Fitting a nanobody to a Helicobacter GP-PDE domain-containing protein

How do you cover an oily patch without stranding the charges around it? That is the problem at this site on a GP-PDE domain-containing protein from Helicobacter, where a largely helical surface mixes leucine, isoleucine and phenylalanine with acidic residues and lysines. Burying nonpolar groups pays, while taking water away from an unpaired charge costs.

The target sequence is: MLILGHPLIPSPRFIFIKNTDDIHSSTNNDIVYFEAHPKNLELAKYCFENSVNFSVVFLLHKTETDIFFLFNAFKPHYYIFKDIKQAITAQSHATNYLLDSKILFSMDLNDTELWEICAKNQIDGVISKDLILLK

The starting nanobody, 117 residues long, is: QVQLQESGGGLVQAGGSLRLSCAASGSSLSDYLVGWYRQAPGKQRELVAVILKEFTNYADSVKGRFTISRDNAKNTVYLQMDSLRPEDTAVYYCNADDLYDDGDEYWGQGTQVTVSS

The predicted pose of the binder on its target:
Amino acid sequence: MLILGHPLIPSPRFIFIKNTDDIHSSTNNDIVYFEAHPKNLELAKYCFENSVNFSVVFLLHKTETDIFFLFNAFKPHYYIFKDIKQAITAQSHATNYLLDSKILFSMDLNDTELWEICAKNQIDGVISKDLILLK
Amino acid sequence: QVQLQESGGGLVQAGGSLRLSCAASGSSLSDYLVGWYRQAPGKQRELVAVILKEFTNYADSVKGRFTISRDNAKNTVYLQMDSLRPEDTAVYYCNADDLYDDGDEYWGQGTQVTVSS
């Protein structure tokens, strides 16, 4: 299981972006990120076409196979979920569609109960909520 | 309220083509996420293709053979299916989702596609 944002484990820098102008502040070792929302499909396309490493964060409460499937056309590095049930459902979809992208659950890394749930459900990884500024 | 009606299904020989239509009434589909799903007997319903505005994607099993498109003037989404195989035999369903937290999801009644070997 991947662990991002642990104090003892090196992780890439995650940079929130709103548009393509924000990408200029990133480096090759950075991962840019934004909300997995239809308004950001052009931004995802730009990142894919320009080989910018990006991730998308799901803030919606319901799991949308269609949205997940649309963003998959642009091969995000991570799919990041703030809801554990959505992360578990997305992990099942990623397995069925043989995606290269990894499913991450954004959580407090000190929450041992959530650790056990993620491990039991074979989630690809967890990320510290402090690395992802989108609420 | 959106009502969806699929059409264009039928019997076709392997290697043949069909064009499915999903016509909407009640509201414009132009801002909806529209998907084509299929369900073969004894199997789970699976996503085949999606379209939102100019963005599309396809299941690997149909990529290069199927094309989803939209005609906003006719309020209709199409699935052009080429190089059909017996494994494409299923009931095909159109789905429309307005993508808001309290938004509605709509399904058509389905159209049968049968591909003979």
């Amino acid at each position: 299981m991947l662990i991002l944002g642990h104090p003892l484990i090196p992780s890439p820098r995650f940079i929130f972006i709103k548009n393509t102008d924000d990408i200029h502040s990133s480096t090759n070792n950075d991962i840019v990120y934004f909300e997995a929302h239809p308004k950001n499909l052009e931004l995802a396309k730009y990142c894919f076409e320009n080989s910018v490493n990006f991730s998308v964060v799901f803030l919606l409460h319901k799991t949308e196979t269609d949205i997940f499937f649309l963003f998959n056309a642009f091969k995000p590095h991570y799919y990041i979920f703030k809801d554990i049930k959505q992360a578990i459902t997305a992990q099942s979809h990623a397995t069925n569609y043989l995606l290269d992208s990894k499913i991450l659950f954004s959580m407090d890394l000190n929450d041992t109960e959530l650790w056990e749930i993620c491990a039991k459900n074979q989630i690809d990884g967890v990320i510290s909520k402090d690395l992802i500024l989108l609420k | 309220q959106v009502q969806l009606q699929e059409s264009g299904g039928g019997l076709v020989q392997a290697g043949g083509s069909l064009r499915l239509s999903c016509a909407a009434s009640g509201s414009s589909l132009s801002d909806y996420l529209v998907g084509w799903y299929r369900q073969a007997p004894g199997k789970q319903r699976e996503l085949v293709a999606v379209i939102l505005k100019e963005f599309t994607n396809y299941a690997d099993s149909v990529k290069g053979r199927f094309t989803i498109s939209r005609d906003n003037a006719k309020n209709t989404v199409y699935l052009q299916m080429d190089s059909l195989r017996p494994e494409d035999t299923a009931v095909y369903y159109c789905n429309a989702d307005d993508l808001y937290d309290d938004g509605d999801e709509y399904w058509g009644q389905g159209t049968q596609v049968t591909v003979s070997s």

All structures and binding effects here are model predictions, and experiments could show something different. Numbering runs sequentially along each chain and follows no antibody scheme. Mutations are always in the binder, and each variant is compared with the baseline, the best design so far.

The first variant is N57S + G103D, in CDR2 and CDR3. The starting design has no reliable placement on the target, so neither old residue has contacts we can name. The takeaway is that predicted binding deteriorates. The variant is just as hard to place, and we cannot separate the two mutations.

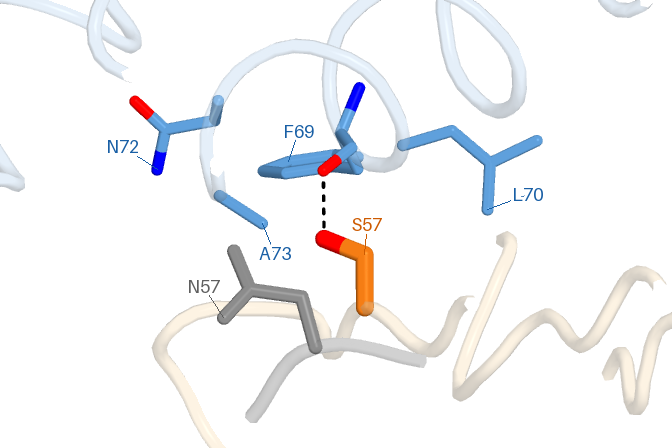
N57S near target Phe69, Leu70, Asn72 and Ala73, with the old side chain in gray, the new one in orange and target residues in blue. Dashes in these pictures mark polar contacts in a single prediction; a bond that most other predictions lack is treated as absent in the text.

D97E lengthens an acidic CDR3 side chain whose partners are likewise unknown. The sequence containing it is predicted to bind more loosely. The charge is unchanged, and there are no dependable contacts to explain the loss.

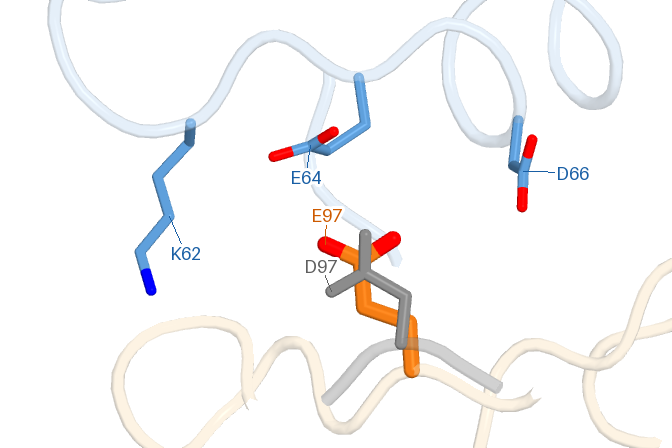
D97E with target Lys62, Glu64 and Asp66.

L33R puts a positive charge in CDR1, replacing a leucine with no assignable contacts. Predicted affinity is compromised. The position of the binder remains uncertain, leaving the cause open.

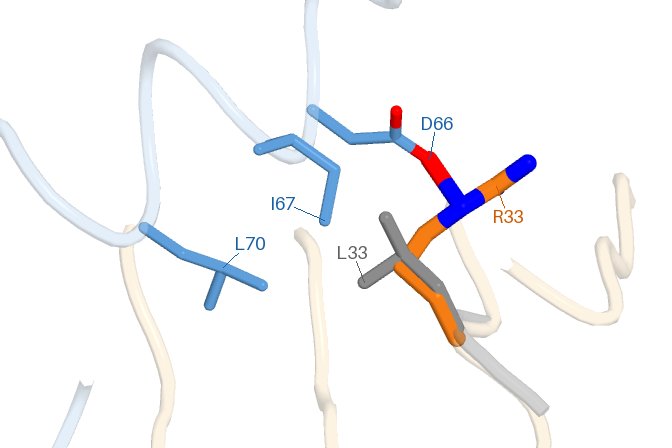
L33R beside target Asp66, Ile67 and Leu70.

L99F swaps a CDR3 leucine, also without known partners, for an aromatic ring. Once it is made, the binder is expected to grip more tightly. A credible complex now emerges, with Phe99 against target His37 and Pro38. Flat rings stack well on histidine and proline, which may help settle the binder. L99F is carried into the baseline.

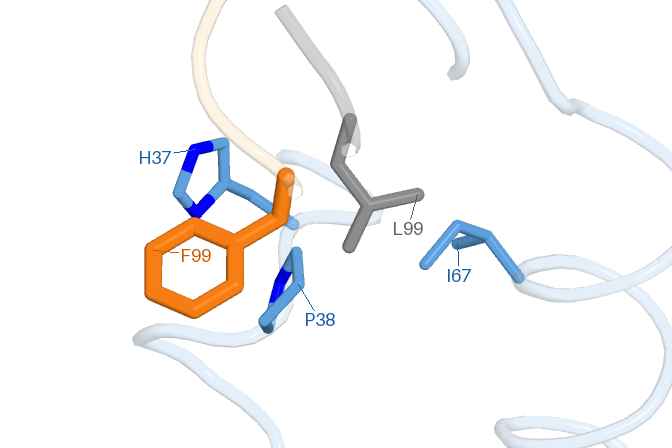
L99F with target His37, Pro38 and Ile67.

L33R returns on this background, where Leu33 rests against target Asp66, Ile67 and Leu70. Under this mutation, the modelled interface becomes much weaker, and the binder loses its defined position. Although Asp66 could offer a salt bridge, arginine probably brings too much length and charge to the nonpolar pair beside it.

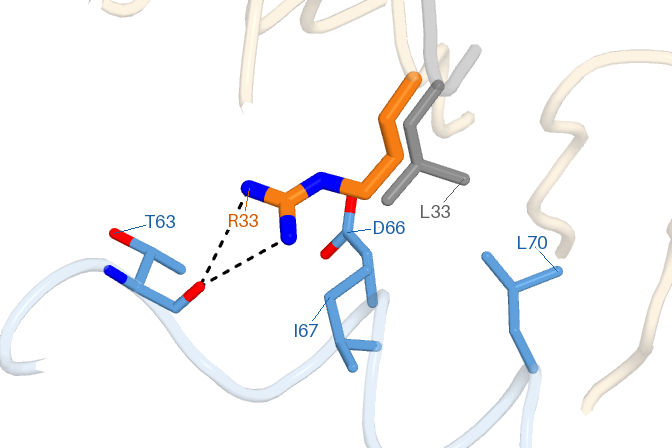
L33R among target Thr63, Asp66, Ile67 and Leu70.

F55A removes a CDR2 ring that lies against target Leu41, Glu42, Lys45 and Phe74. The variant is predicted to bind far worse, with no trustworthy arrangement left. A methyl group presumably cannot cover Leu41, Phe74 and the carbon stems of the charged residues as the ring does.

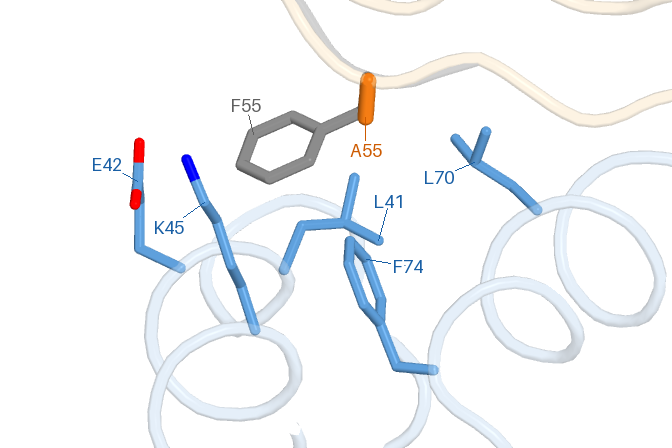
F55A laid onto the baseline's pose, with target Leu41, Glu42, Lys45, Leu70 and Phe74.

V50Y enlarges a CDR2 valine that touches target Leu70. Here, predicted binding deteriorates sharply. No new contacts can be trusted, but a likely explanation is that tyrosine needs more room than this spot offers.

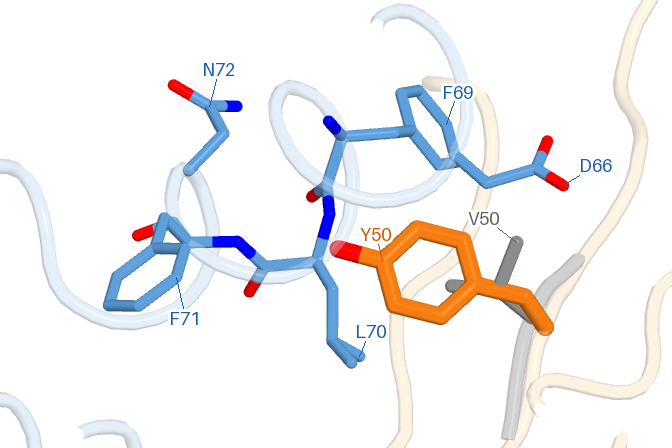
V50Y laid onto the baseline's pose, near target Asp66, Phe69 and Leu70.

N57H changes an asparagine that hydrogen-bonds to the backbone of target Phe69 and leans on Ala73. The resulting sequence is expected to bind much more loosely, and its placement becomes uncertain. Histidine can form hydrogen bonds too, but its ring may not reach the backbone at the same distance and angle.

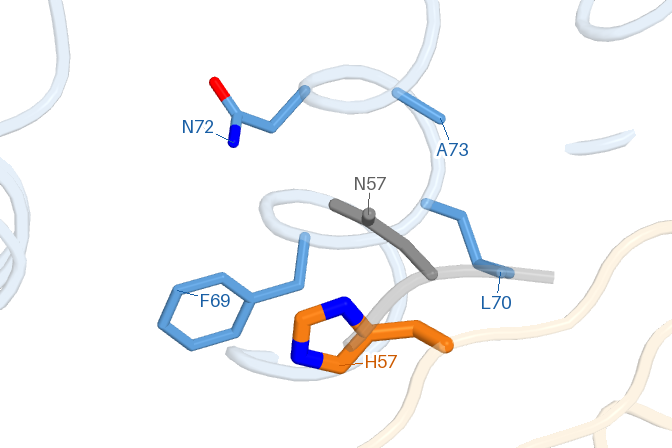
N57H with target Phe69, Leu70, Asn72 and Ala73.

F55K + G103R introduces two positive charges. Phe55 sits on the target patch around Leu41 and Phe74, while Gly103 only grazes target Lys62. Predicted affinity is severely compromised, and the complex is no longer well defined. Losing the ring could be enough, given F55A, but the part played by Arg103 is unknown.

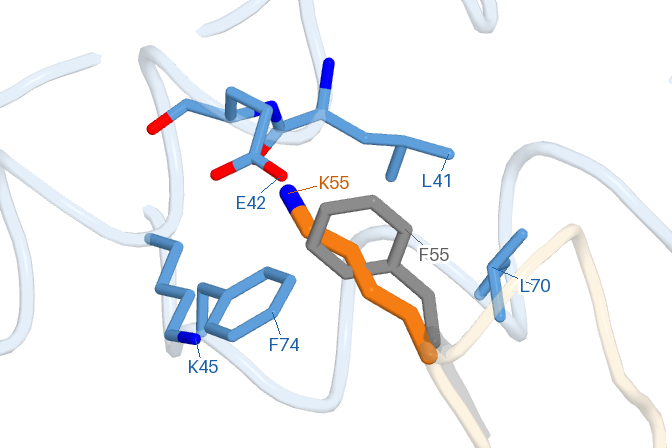
F55K laid onto the baseline's pose, with target Leu41, Glu42, Lys45 and Phe74.

F55H + N57L alters both the ring on that patch and the amide bonded to target Phe69. With these in place, the binder is expected to grip far more loosely, and it cannot be placed reliably. Histidine is more polar than phenylalanine, and leucine has no side-chain hydrogen bond to offer, so either could be responsible.

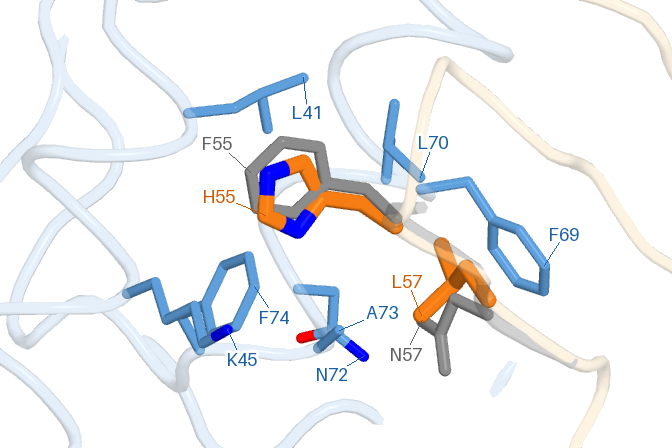
F55H + N57L laid onto the baseline's pose, with target Leu41, Lys45, Phe69, Ala73 and Phe74.

N57D keeps the shape of the residue bonded to target Phe69 but turns its amide into a carboxylate. The modelled interface becomes much weaker and loses its defined geometry. Aspartate cannot donate a side-chain hydrogen bond, so this result would make sense if Asn57 donates to the backbone carbonyl.

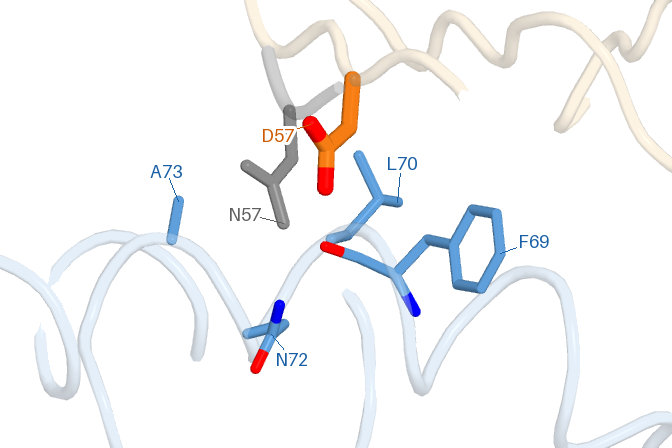
N57D near target Phe69, Leu70, Asn72 and Ala73.

N57K offers a long, positive side chain in place of the same contacts with target Phe69 and Ala73. This variant is predicted to bind far worse, again without a dependable placement. Lysine is a donor, so donating alone seems insufficient; reach and neutrality probably matter too.

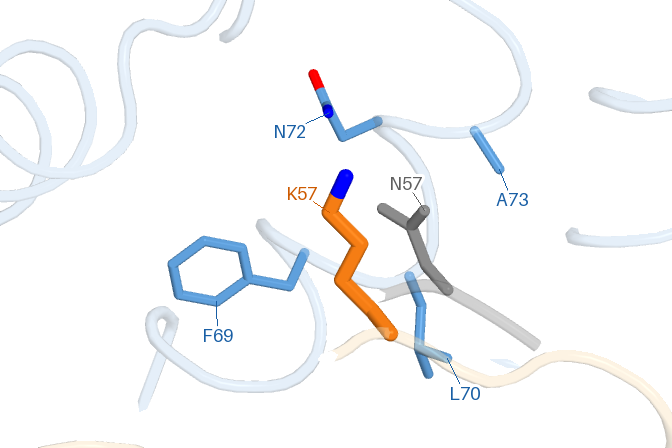
N57K near target Phe69, Leu70, Asn72 and Ala73.

V50A + D97N trims the valine touching target Leu70 and neutralizes an aspartate close to the like charge of target Asp66. The takeaway is that predicted binding improves. Ala50 meets both Phe69 and Leu70, Asn97 brushes target Lys62 and Glu64, and binder Asn57 gains contact with Leu70. A closer fit and relief of repulsion are both plausible, though neither mutation is tested alone. Both join the baseline.

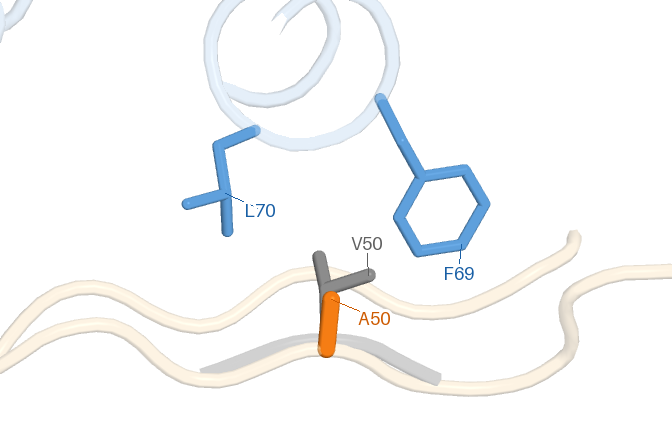
V50A with target Phe69 and Leu70.

L33W + N57I replaces the leucine on target Asp66, Ile67 and Leu70, along with the asparagine that bonds to Phe69 and touches Leu70 and Ala73. This sequence is predicted to bind much more loosely, with no reliable contacts to inspect. Crowding by tryptophan, loss of the hydrogen bond, or both could account for it.

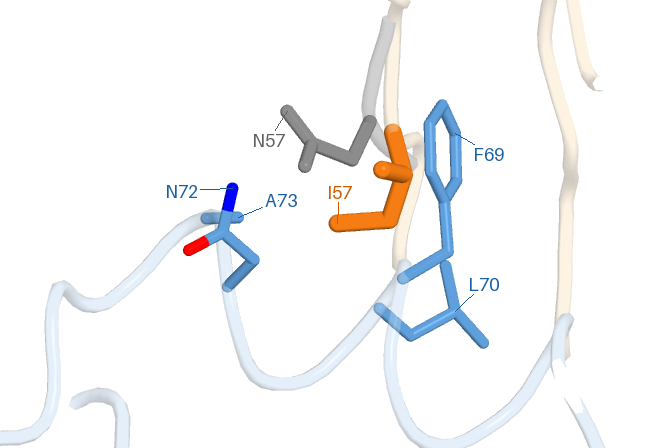
N57I laid onto the baseline's pose, with target Phe69, Leu70, Asn72 and Ala73.

N57G strips away the side chain that bonds to target Phe69 and nestles by Leu70 and Ala73. Predicted affinity is badly compromised, and the placement turns uncertain. Glycine adds neither bulk nor charge, which suggests that asparagine contributes something useful itself, although extra backbone flexibility could also hurt.

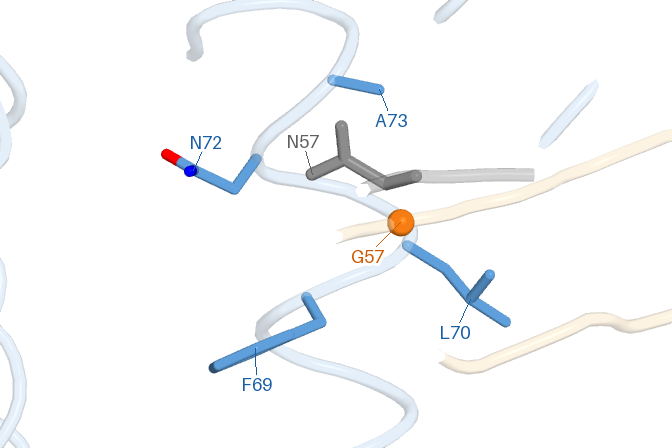
N57G with target Phe69, Leu70, Asn72 and Ala73.

A50Y puts a large ring where alanine meets target Phe69 and Leu70. Once it is made, the binder is expected to grip far more loosely, with no clear seat on the target. Tyrosine has now lost to both valine and alanine, consistent with a tight space.

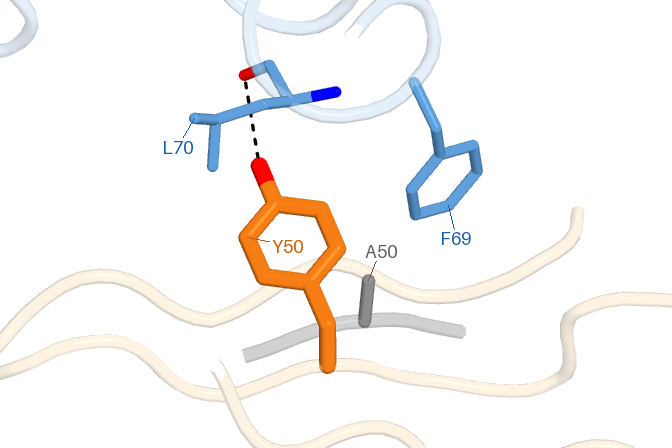
A50Y beside target Phe69 and Leu70.

L33I moves the branch point of the side chain resting on target Asp66, Ile67 and Leu70. Under this mutation, the modelled interface becomes much stronger. Ile33 keeps the same partners, and binder Asn97 gains a hydrogen bond to Asp66. Meanwhile, binder Tyr37 loses its hydrogen bond to Asp66, binder Leu52 leaves target Leu70, and binder Tyr100 leaves target Pro38. The new shape may let the surfaces settle differently, but these contacts do not readily explain so large a gain. L33I is carried forward.

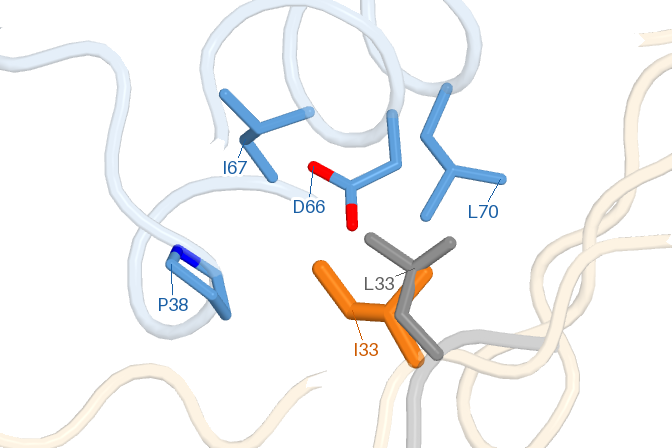
L33I with target Pro38, Asp66, Ile67 and Leu70.

I33Y + F55H changes the isoleucine on target Asp66, Ile67 and Leu70 and the ring on Leu41, Glu42, Lys45 and Phe74. The variant is predicted to bind far worse and cannot be positioned with confidence. Both nonpolar contacts acquire polar groups, and position 33 gains bulk, but we cannot divide the blame.

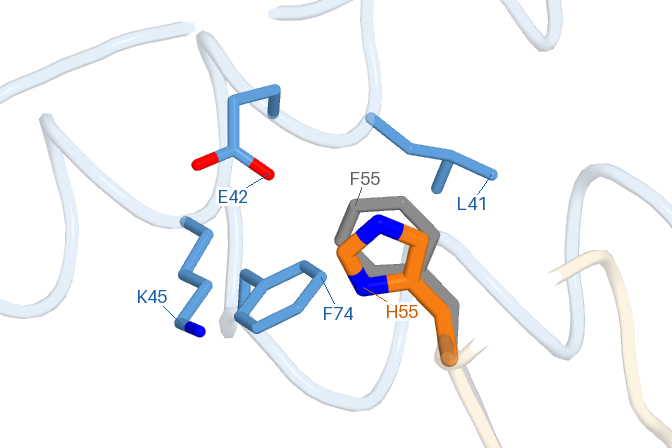
F55H laid onto the baseline's pose, with target Leu41, Glu42, Lys45 and Phe74.

The best design overall carries L33I + V50A + D97N + L99F. It is predicted to bind far better than the start, and its modelled interface is well defined.

Its sequence is: QVQLQESGGGLVQAGGSLRLSCAASGSSLSDYIVGWYRQAPGKQRELVAAILKEFTNYADSVKGRFTISRDNAKNTVYLQMDSLRPEDTAVYYCNANDFYDDGDEYWGQGTQVTVSS

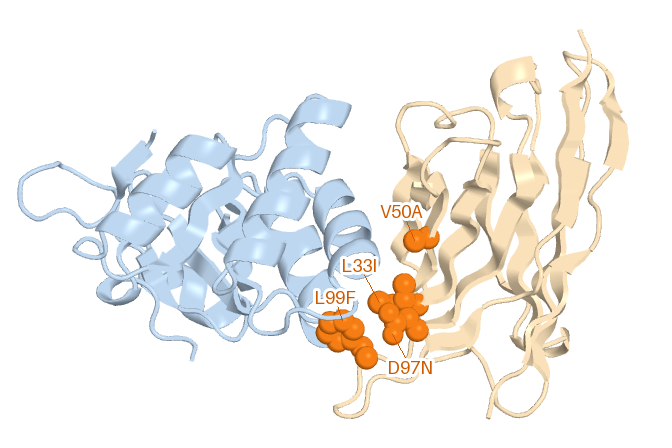
The whole final complex, with the target in pale blue, the binder in pale orange and side chains that differ from the start as orange spheres.

So what does this target want? The predictions favor compact nonpolar side chains against target Ile67, Phe69 and Leu70: isoleucine at binder position 33 and a small residue at 50. They favor phenylalanine at 55, over target Leu41 and Phe74, and at 99, against target His37, Pro38 and Ile67. They favor asparagine at 57, bonded to the Phe69 backbone, and apparently at 97, bonded to target Asp66. In support, binder Leu47 lies on target Thr65, Asp66 and Phe69, binder Leu52 touches Pro38, and the backbone of binder Asp101 bonds to Lys62.

The predictions argue against charge or large rings at 33, tyrosine at 50, giving up the phenylalanine at 55, and every replacement tried at 57. An acid at 97 also looks unfavorable beside Asp66. Binder Glu54 still sits near the like charge of target Glu42, and whether removing that charge would help remains untested.